Researcher: One arginine stands out at this site, sitting on a helix with three binder side chains reaching toward it. It belongs to a GNAT family N-acetyltransferase, and the binder is a nanobody, numbered sequentially rather than by an antibody scheme.

Target: MTTINIVKTKDLPLSEVLELYRAVEWHVYTKDPDILVRALEGSSTLVAAHDGQTLVGLARVISDGASICYLQDVLVRPSHHRRGIGRALAERALEQYPHVRQKVLITDDEPKQKAFYEALGYTQTEEFQGGSVRAFIRFD

Starting nanobody: QVQLQESGGGLVQAGGSLRLSCAASGSDVSKNAVTWYRQAPGKQREWVATMGTKGEIYYASSVEGRFTLSRDNAKNTVYLQMNSLKPEDTAVYYCNLWEGDEDYWGQGTQVTVSS

The predicted pose of the binder on its target:
């Protein structure tokens, strides 16, 4: 049975986290585990999914708790896809921030990603009807 | 074509119970995640509960212990049993089914909980 829980970084063995990130092929994080540890420790909310003792999913939010909430990671092992785990992880994370007005994320331009985040209540910036907005990004 | 039909809403006094149904056609509730959401007037849509394909069930904190999901595969229907209802549970309840790259939504069913 797969469960989801809000966790602290200390509750996640590094080896389990690395296996999860490798399973989803996010190699930038697994090549430098110190960066991953710092990212997790700096996150405002972590939600973990476990199948028994195995970490099978994670959602990660960065927020000031008041004005902005950035949904950074939603990952689920490929072996556990199509079970509603990703939806439940993201929703449990976001329900911690009901009073935070600005909710933001960046994702690939794929129909699957668009549908997933629209069900969570997000809107692509070019389709946003609440006013004229633009996103600016910089990768170094 | 996937279609979802919610039913079972109504007016109930606080402390009462209702059972909502989400009947699907064109898709199999045993093979796709089904989620209930709710939306009160003037508020953002709020997650209620998700049923995964292997029978995983996840509840929002606000309803855990009071609401129960179940599924009847023969009827291709997901149920939301709502017990110990409170006025703050008043909303239109929507079911959502995620198949492939698409979300499908029902039209919603009104639940009104009076004090």
């Amino acid at each position: 049975m797969t469960t989801i829980n809000i966790v602290k970084t200390k509750d996640l063995p590094l080896s389990e986290v690395l296996e999860l990130y490798r399973a989803v092929e996010w190699h930038v994080y697994t090549k430098d585990p110190d960066i991953l540890v710092r990212a997790l420790e700096g996150s405002s909310t972590l939600v973990a999914a476990h199948d028994g003792q195995t970490l099978v999913g994670l959602a990660r939010v960065i927020s000031d708790g008041a004005s902005i909430c950035y949904l950074q990671d939603v990952l689920v092992r490929p072996s556990h896809h199509r079970r509603g785990i990703g939806r439940a992880l993201a929703e449990r994370a976001l329900e911690q921030y009901p009073h935070v007005r600005q909710k933001v994320l960046i994702t690939d331009d794929e129909p699957k990603q668009k549908a997933f985040y629209e069900a969570l209540g997000y809107t692509q910036t070019e389709e946003f009807q609440g006013g004229s907005v633009r996103a600016f990004i910089r990768f170094d | 074509q996937v279609q979802l039909q919610e039913s079972g809403g109504g007016l109930v006094q606080a402390g009462g119970s209702l059972r909502l149904s989400c009947a699907a056609s064109g898709s199999d509730v045993s093979k796709n995640a089904v989620t209930w959401y709710r939306q009160a007037p003037g508020k953002q849509r709020e997650w209620v509960a998700t049923m995964g394909t292997k029978g995983e069930i996840y509840y929002a904190s606000s309803v855990e212990g009071r609401f129960t999901l179940s599924r009847d595969n023969a009827k291709n229907t997901v149920y939301l049993q709502m017990n110990s209802l409170k006025p703050e549970d008043t909303a239109v309840y929507y079911c959502n089914l995620w198949e492939g790259d698409e979300d499908y939504w029902g039209q919603g069913t009104q639940v009104t909980v009076s004090s």

Modeller: That is the target's Arg87, met by the binder's Tyr37, Asn96 and Asp103. The site also includes the loop just before it, neighbouring helical surface and an N-terminal strand. Every structure and binding outcome here is computed, not measured.

Researcher: Does N96A, in CDR3, weaken binding?

Modeller: Yes, sharply, in the prediction. The binder's Asn96 hydrogen-bonds to the target's Arg87, which alanine's methyl group cannot do, and the variant has no reliable docking position. That bond may help anchor the starting design, which remains the current lead.

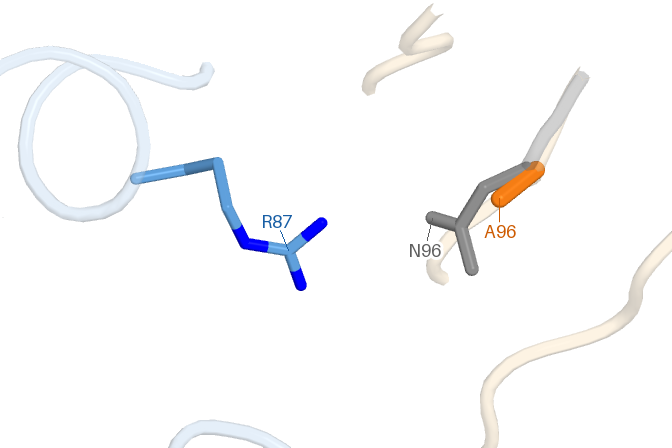
N96A near the target's Arg87, with the variant overlaid on the earlier design's pose and, as in all close-ups, the old side chain gray, the new one orange and target residues blue. Each close-up shows one of several predicted models, with close polar atoms joined by dashes; the text follows the consensus of the predictions, so the two can differ.

Researcher: Is Y59R+D101M bad news for binding?

Modeller: Yes, predicted binding suffers badly. In CDR2, Tyr59 hydrogen-bonds through its backbone to the target's Arg92, while Asp101 in CDR3 rests against the target's Lys112. The variant cannot be placed with confidence. Adding a positive charge and removing a negative one may suit these basic neighbours poorly, but either mutation could be responsible.

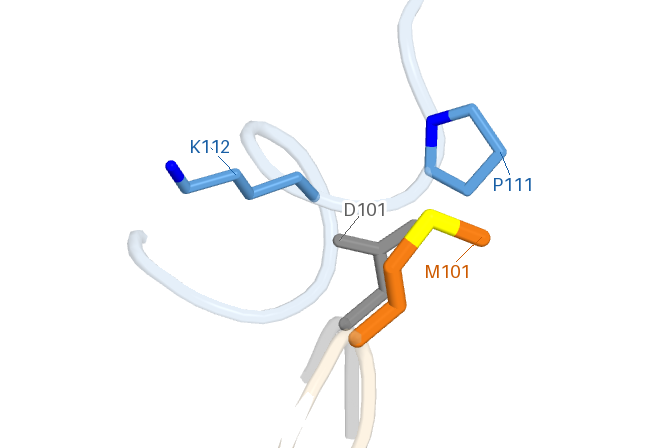
D101M with the target's Pro111 and Lys112.

Researcher: Rate G52K, in CDR2, as positive, negative or null for affinity.

Modeller: Strongly negative, the prediction says. The binder's Gly52 only grazes Arg83 and Gly84 in the target's loop, and with lysine no convincing complex emerges. A long cationic side chain may be crowded or repelled there, or CDR2 may need glycine's flexibility.

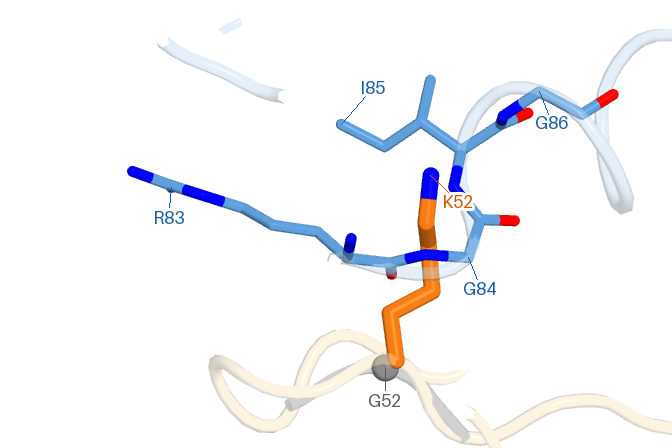
G52K overlaid on the earlier design's pose, beside the target's Arg83, Gly84, Ile85 and Gly86.

Researcher: True or false: relative to the current lead, T53S favors binding.

Modeller: False; predicted binding is about the same. Serine keeps this CDR2 residue's hydroxyl and its hydrogen bond to the backbone of the target's Arg82, so threonine's methyl seems dispensable. Elsewhere, the binder's Tyr58 loses its bond to the target's Thr2, and the binder's Lys54 comes close to the like-charged Arg83. The lead stays unchanged.

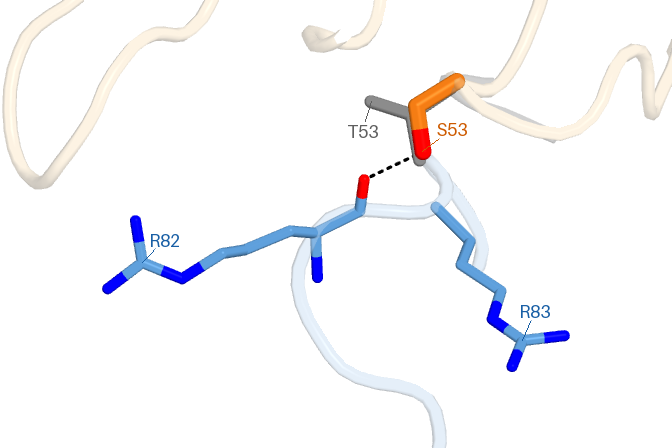
T53S with the target's Arg82 and Arg83.

Researcher: How do you rate N96W+W98Y, both in CDR3?

Modeller: Very harmful to binding, most likely, as modelled. Asn96 gives up its bond to the target's Arg87, and Trp98, which lies against the target's Phe116, becomes a smaller aromatic. No dependable pose results. Losing Asn96 fits what N96A shows, though the tyrosine's share is unknown.

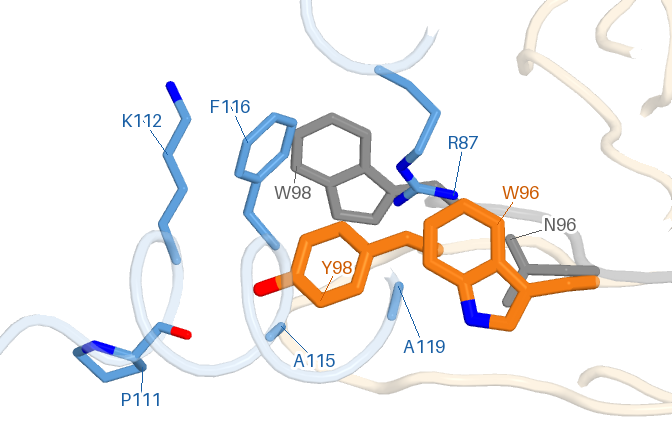
N96W+W98Y overlaid on the earlier design's pose, with the target's Arg87, Pro111, Lys112, Ala115, Phe116 and Ala119.

Researcher: Does W98E weaken binding?

Modeller: No, it is predicted to strengthen it greatly. The aromatic contact with the target's Phe116 goes, and Glu98 instead lies along the target's Arg87 and forms a salt bridge with it. A carboxylate complements arginine in both charge and hydrogen bonding, which appears to be worth more here than a large hydrophobic ring. This variant becomes the current lead.

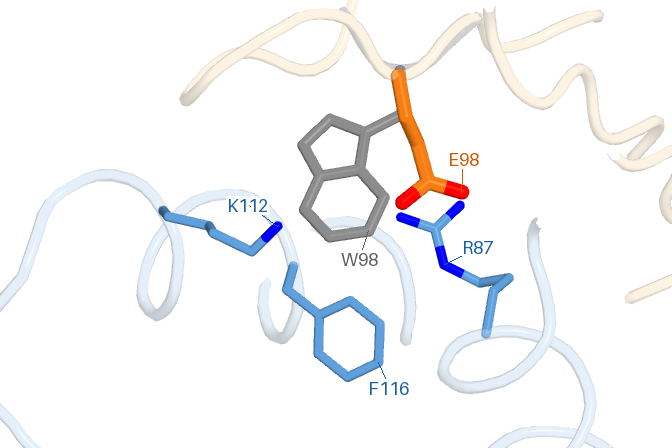
W98E with the target's Arg87, Lys112 and Phe116.

Researcher: Is Y58A, in CDR2, bad news?

Modeller: Yes, computed binding drops. The binder's Tyr58 hydrogen-bonds to the backbone of the target's Thr2 and covers Thr3, Ile4 and Ala88, spanning strand and helix. Alanine reaches only Ile4. The binder's Trp47 and Thr50 also lose contacts, with Ala88 and Gly84, while its Thr53 shifts from Arg82 to Arg83. The ring plausibly steadies this whole region.

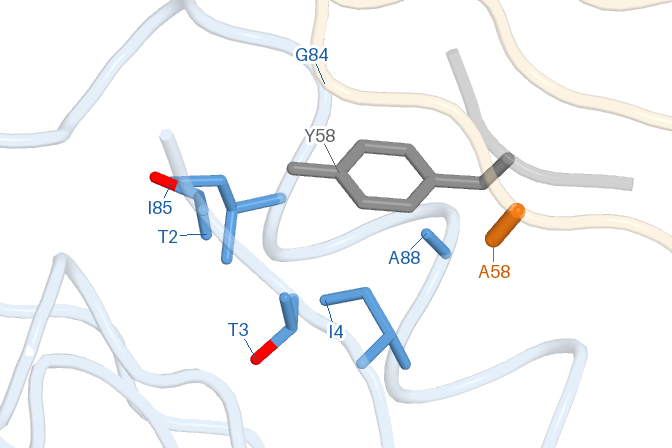
Y58A with the target's Thr2, Thr3, Ile4, Gly84, Ile85 and Ala88.

Researcher: And Y58L: positive, negative or null for affinity?

Modeller: Negative in the prediction, and by a wide margin. Leucine touches the target's Ile4 and Ala88 but loses Thr2 and Thr3. The binder's Trp47 leaves Glu95, although its Glu56 gains contact with Ile85 and its Asp101 a salt bridge to Arg82. Both replacements suggest that tyrosine's flat ring and hydroxyl offer more than an aliphatic group can. The contacts don't explain why leucine fares worse than alanine.

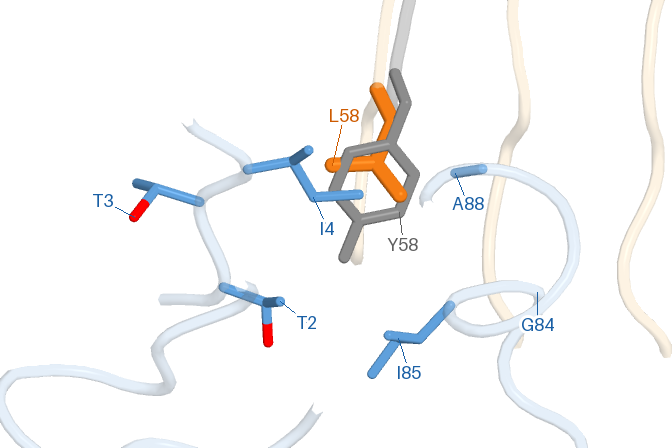
Y58L with the target's Thr2, Thr3, Ile4, Gly84, Ile85 and Ala88.

Researcher: True or false: K54E, also in CDR2, favors binding over the current lead.

Modeller: True, according to the prediction. Lysine and glutamate both rest against the target's Arg83, but like charges become opposite ones. Glu54 shows no salt bridge, so the benefit may be general electrostatic attraction. The binder's Thr53 also gains packing and a backbone hydrogen bond with Arg83, and its Asp101 pairs with Arg82, while its Thr50 slips off Gly84. The current lead now carries K54E+W98E.

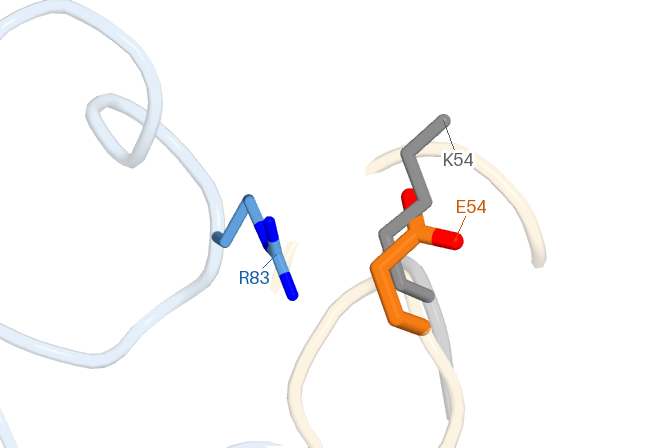
K54E with the target's Arg83.

Researcher: Rate T35D+E56L as a modification.

Modeller: Severely harmful to predicted binding. Thr35 in CDR1 just brushes the target's Arg87, and Glu56 in CDR2 has a salt bridge to the target's Arg83. With both changed, the model finds no trustworthy pose. Leucine cannot keep that bridge, and aspartate may be awkward to bury near the other acids around Arg87, but the two effects can't be separated.

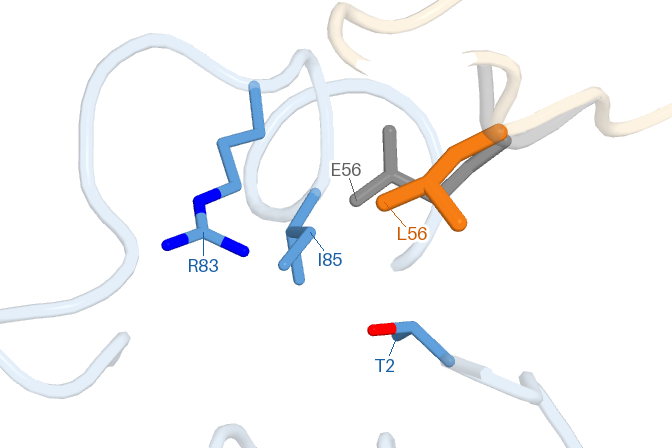
E56L with the target's Thr2, Arg83 and Ile85.

Researcher: Does A33P+D103E weaken binding?

Modeller: No, modelled binding improves. In CDR1, Ala33 hardly reaches the target's loop, whereas Pro33 nestles against Arg82, Arg83 and Gly84. In CDR3, the longer Glu103 keeps aspartate's salt bridge to the target's Arg87 and its contact with Ala115. The binder's Thr35 now meets Arg87, while its Asn96 loses the bond to that arginine, Thr53 its backbone bond to Arg83, and Trp47 its contact with Glu95. Proline's rigid ring may fit the loop well, but the credit belongs to the pair. Both join the current lead.

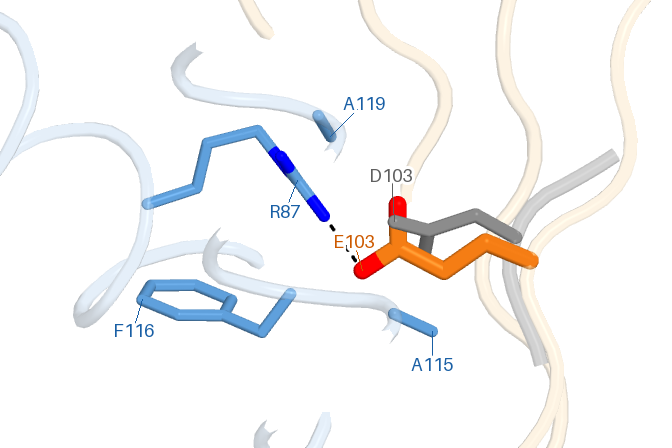
D103E with the target's Arg87, Ala115, Phe116 and Ala119.

Researcher: Is T50I+Y59H, both in CDR2, bad news?

Modeller: No, it's neutral news in the prediction. Ile50 trades threonine's contact with the target's Gly84 for Arg87 and Ala88. His59 keeps the bond to the target's Arg92, understandably, since it comes from the binder's backbone. The binder's Trp47 regains Glu95, adding a hydrogen bond, and its Tyr37 loses packing against Glu91. These exchanges may cancel, and neither mutation is kept.

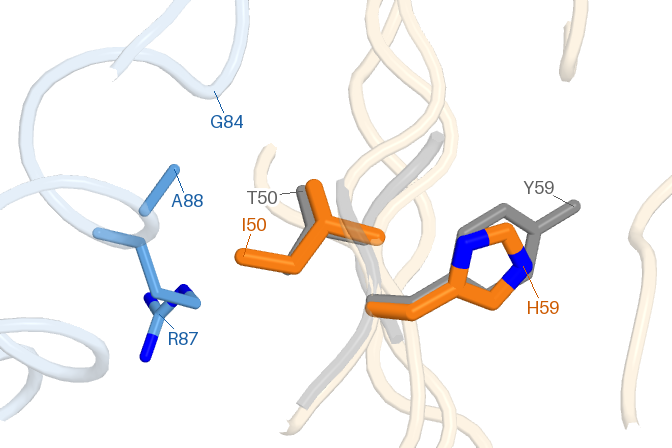
T50I+Y59H with the target's Gly84, Arg87 and Ala88.

Researcher: Positive, negative or null for affinity: T53D+G55F, again in CDR2?

Modeller: Null, most likely, going by the model. Thr53 by now only skims the target's Arg82 and Arg83, and aspartate makes no lasting contact. Phe55, like glycine, scarcely reaches the target's Met1. The binder's Glu56 gains a hydrogen bond to Thr2, and its Glu54 loses contact with Arg83. Charge and bulk seem to add little without a partner, so the lead stands.

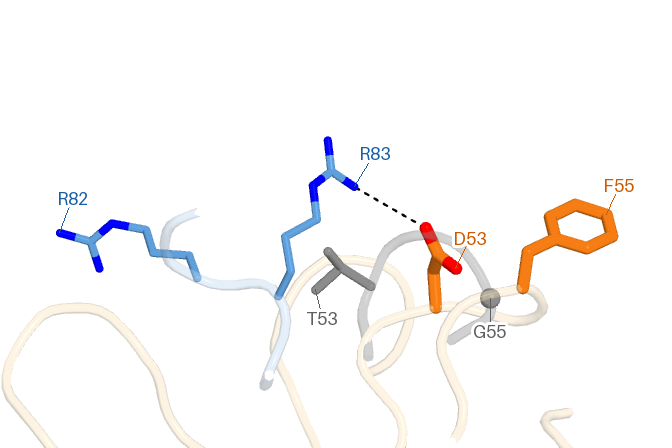
T53D+G55F with the target's Arg82 and Arg83.

Researcher: True or false: P33G+D101Y favors binding relative to the current lead.

Modeller: False; it is expected to disfavor binding heavily. Gly33 loses proline's hold on the target's loop. Tyr101 still touches the target's Lys112, but without a negative charge. The binder's Glu98 also stops packing along Arg87, though its Thr53 recovers the bond to Arg82. A looser CDR1, the missing charge or both could account for it.

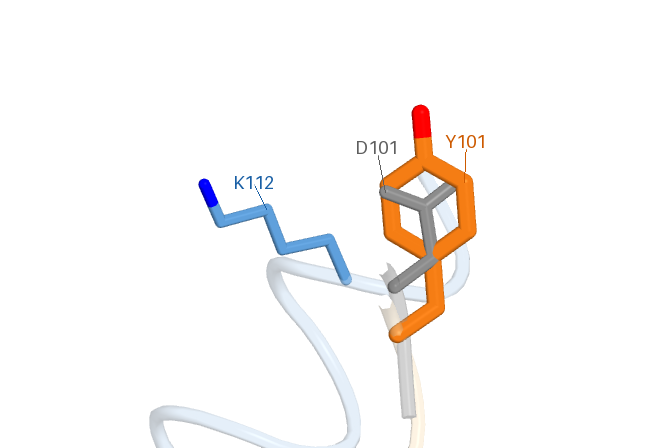
D101Y with the target's Lys112.

Researcher: How do you rate N96V+D101E?

Modeller: Harmful, most likely; predicted binding falls. In the current lead, Asn96 is only in glancing contact with the target's Arg87 and Ala119, and valine makes no consistent contact. Glu101 keeps both the charge and the contact with the target's Lys112. So little changes that the contacts don't explain the drop, and neither mutation can be singled out.

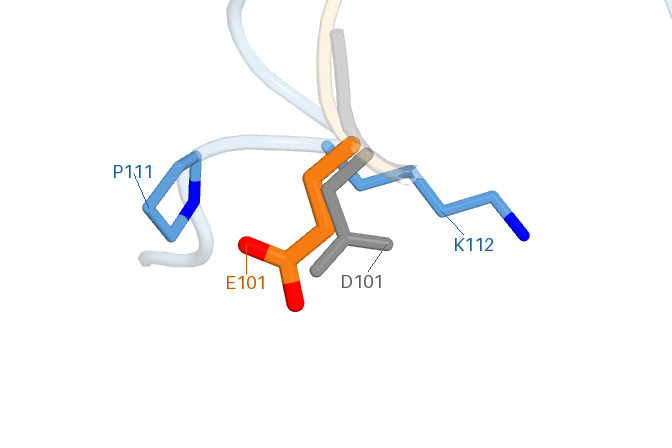
D101E with the target's Pro111 and Lys112.

Researcher: Which design comes out best overall?

Modeller: The one carrying A33P+K54E+W98E+D103E. It has a confidently modelled interface and far better predicted binding than the start.

Final nanobody: QVQLQESGGGLVQAGGSLRLSCAASGSDVSKNPVTWYRQAPGKQREWVATMGTEGEIYYASSVEGRFTLSRDNAKNTVYLQMNSLKPEDTAVYYCNLEEGDEEYWGQGTQVTVSS

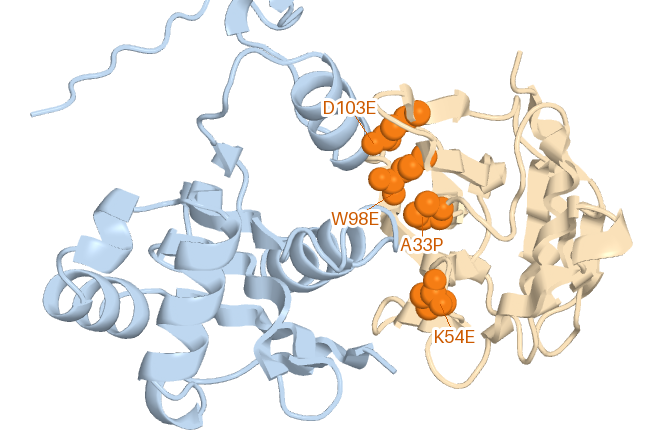
The whole final complex, with the target pale blue, the binder pale orange and side chains that differ from the start as orange spheres.

Researcher: What does this target want from a binder?

Modeller: The predictions favor acids that can reach its basic residues. The target's Arg87 is central, with salt bridges from the binder's Glu98 and Glu103 and a hydrogen bond from Tyr37. At the target's Arg83, they prefer glutamate to lysine at binder position 54, and compact Pro33, introduced together with Glu103, fits against the same loop. They also favor tyrosine at 58, spanning the target's strand and helix.

The binder's framework supplies further contacts, untested by mutation: Trp47 on Ala88 and Glu91, Ser61 bonded to Glu95, Arg45 bonded to the backbone of Glu118 and Ala119, and Trp105 on Ala119.

The predictions argue against lysine at binder position 52 and aliphatic side chains at 58. Every variant replacing Asn96 or Asp101 also fares worse, though only N96A isolates the cause. Positions 50, 53 and 55 look more tolerant, but an extra acid or a bigger side chain is no guarantee of better predicted binding.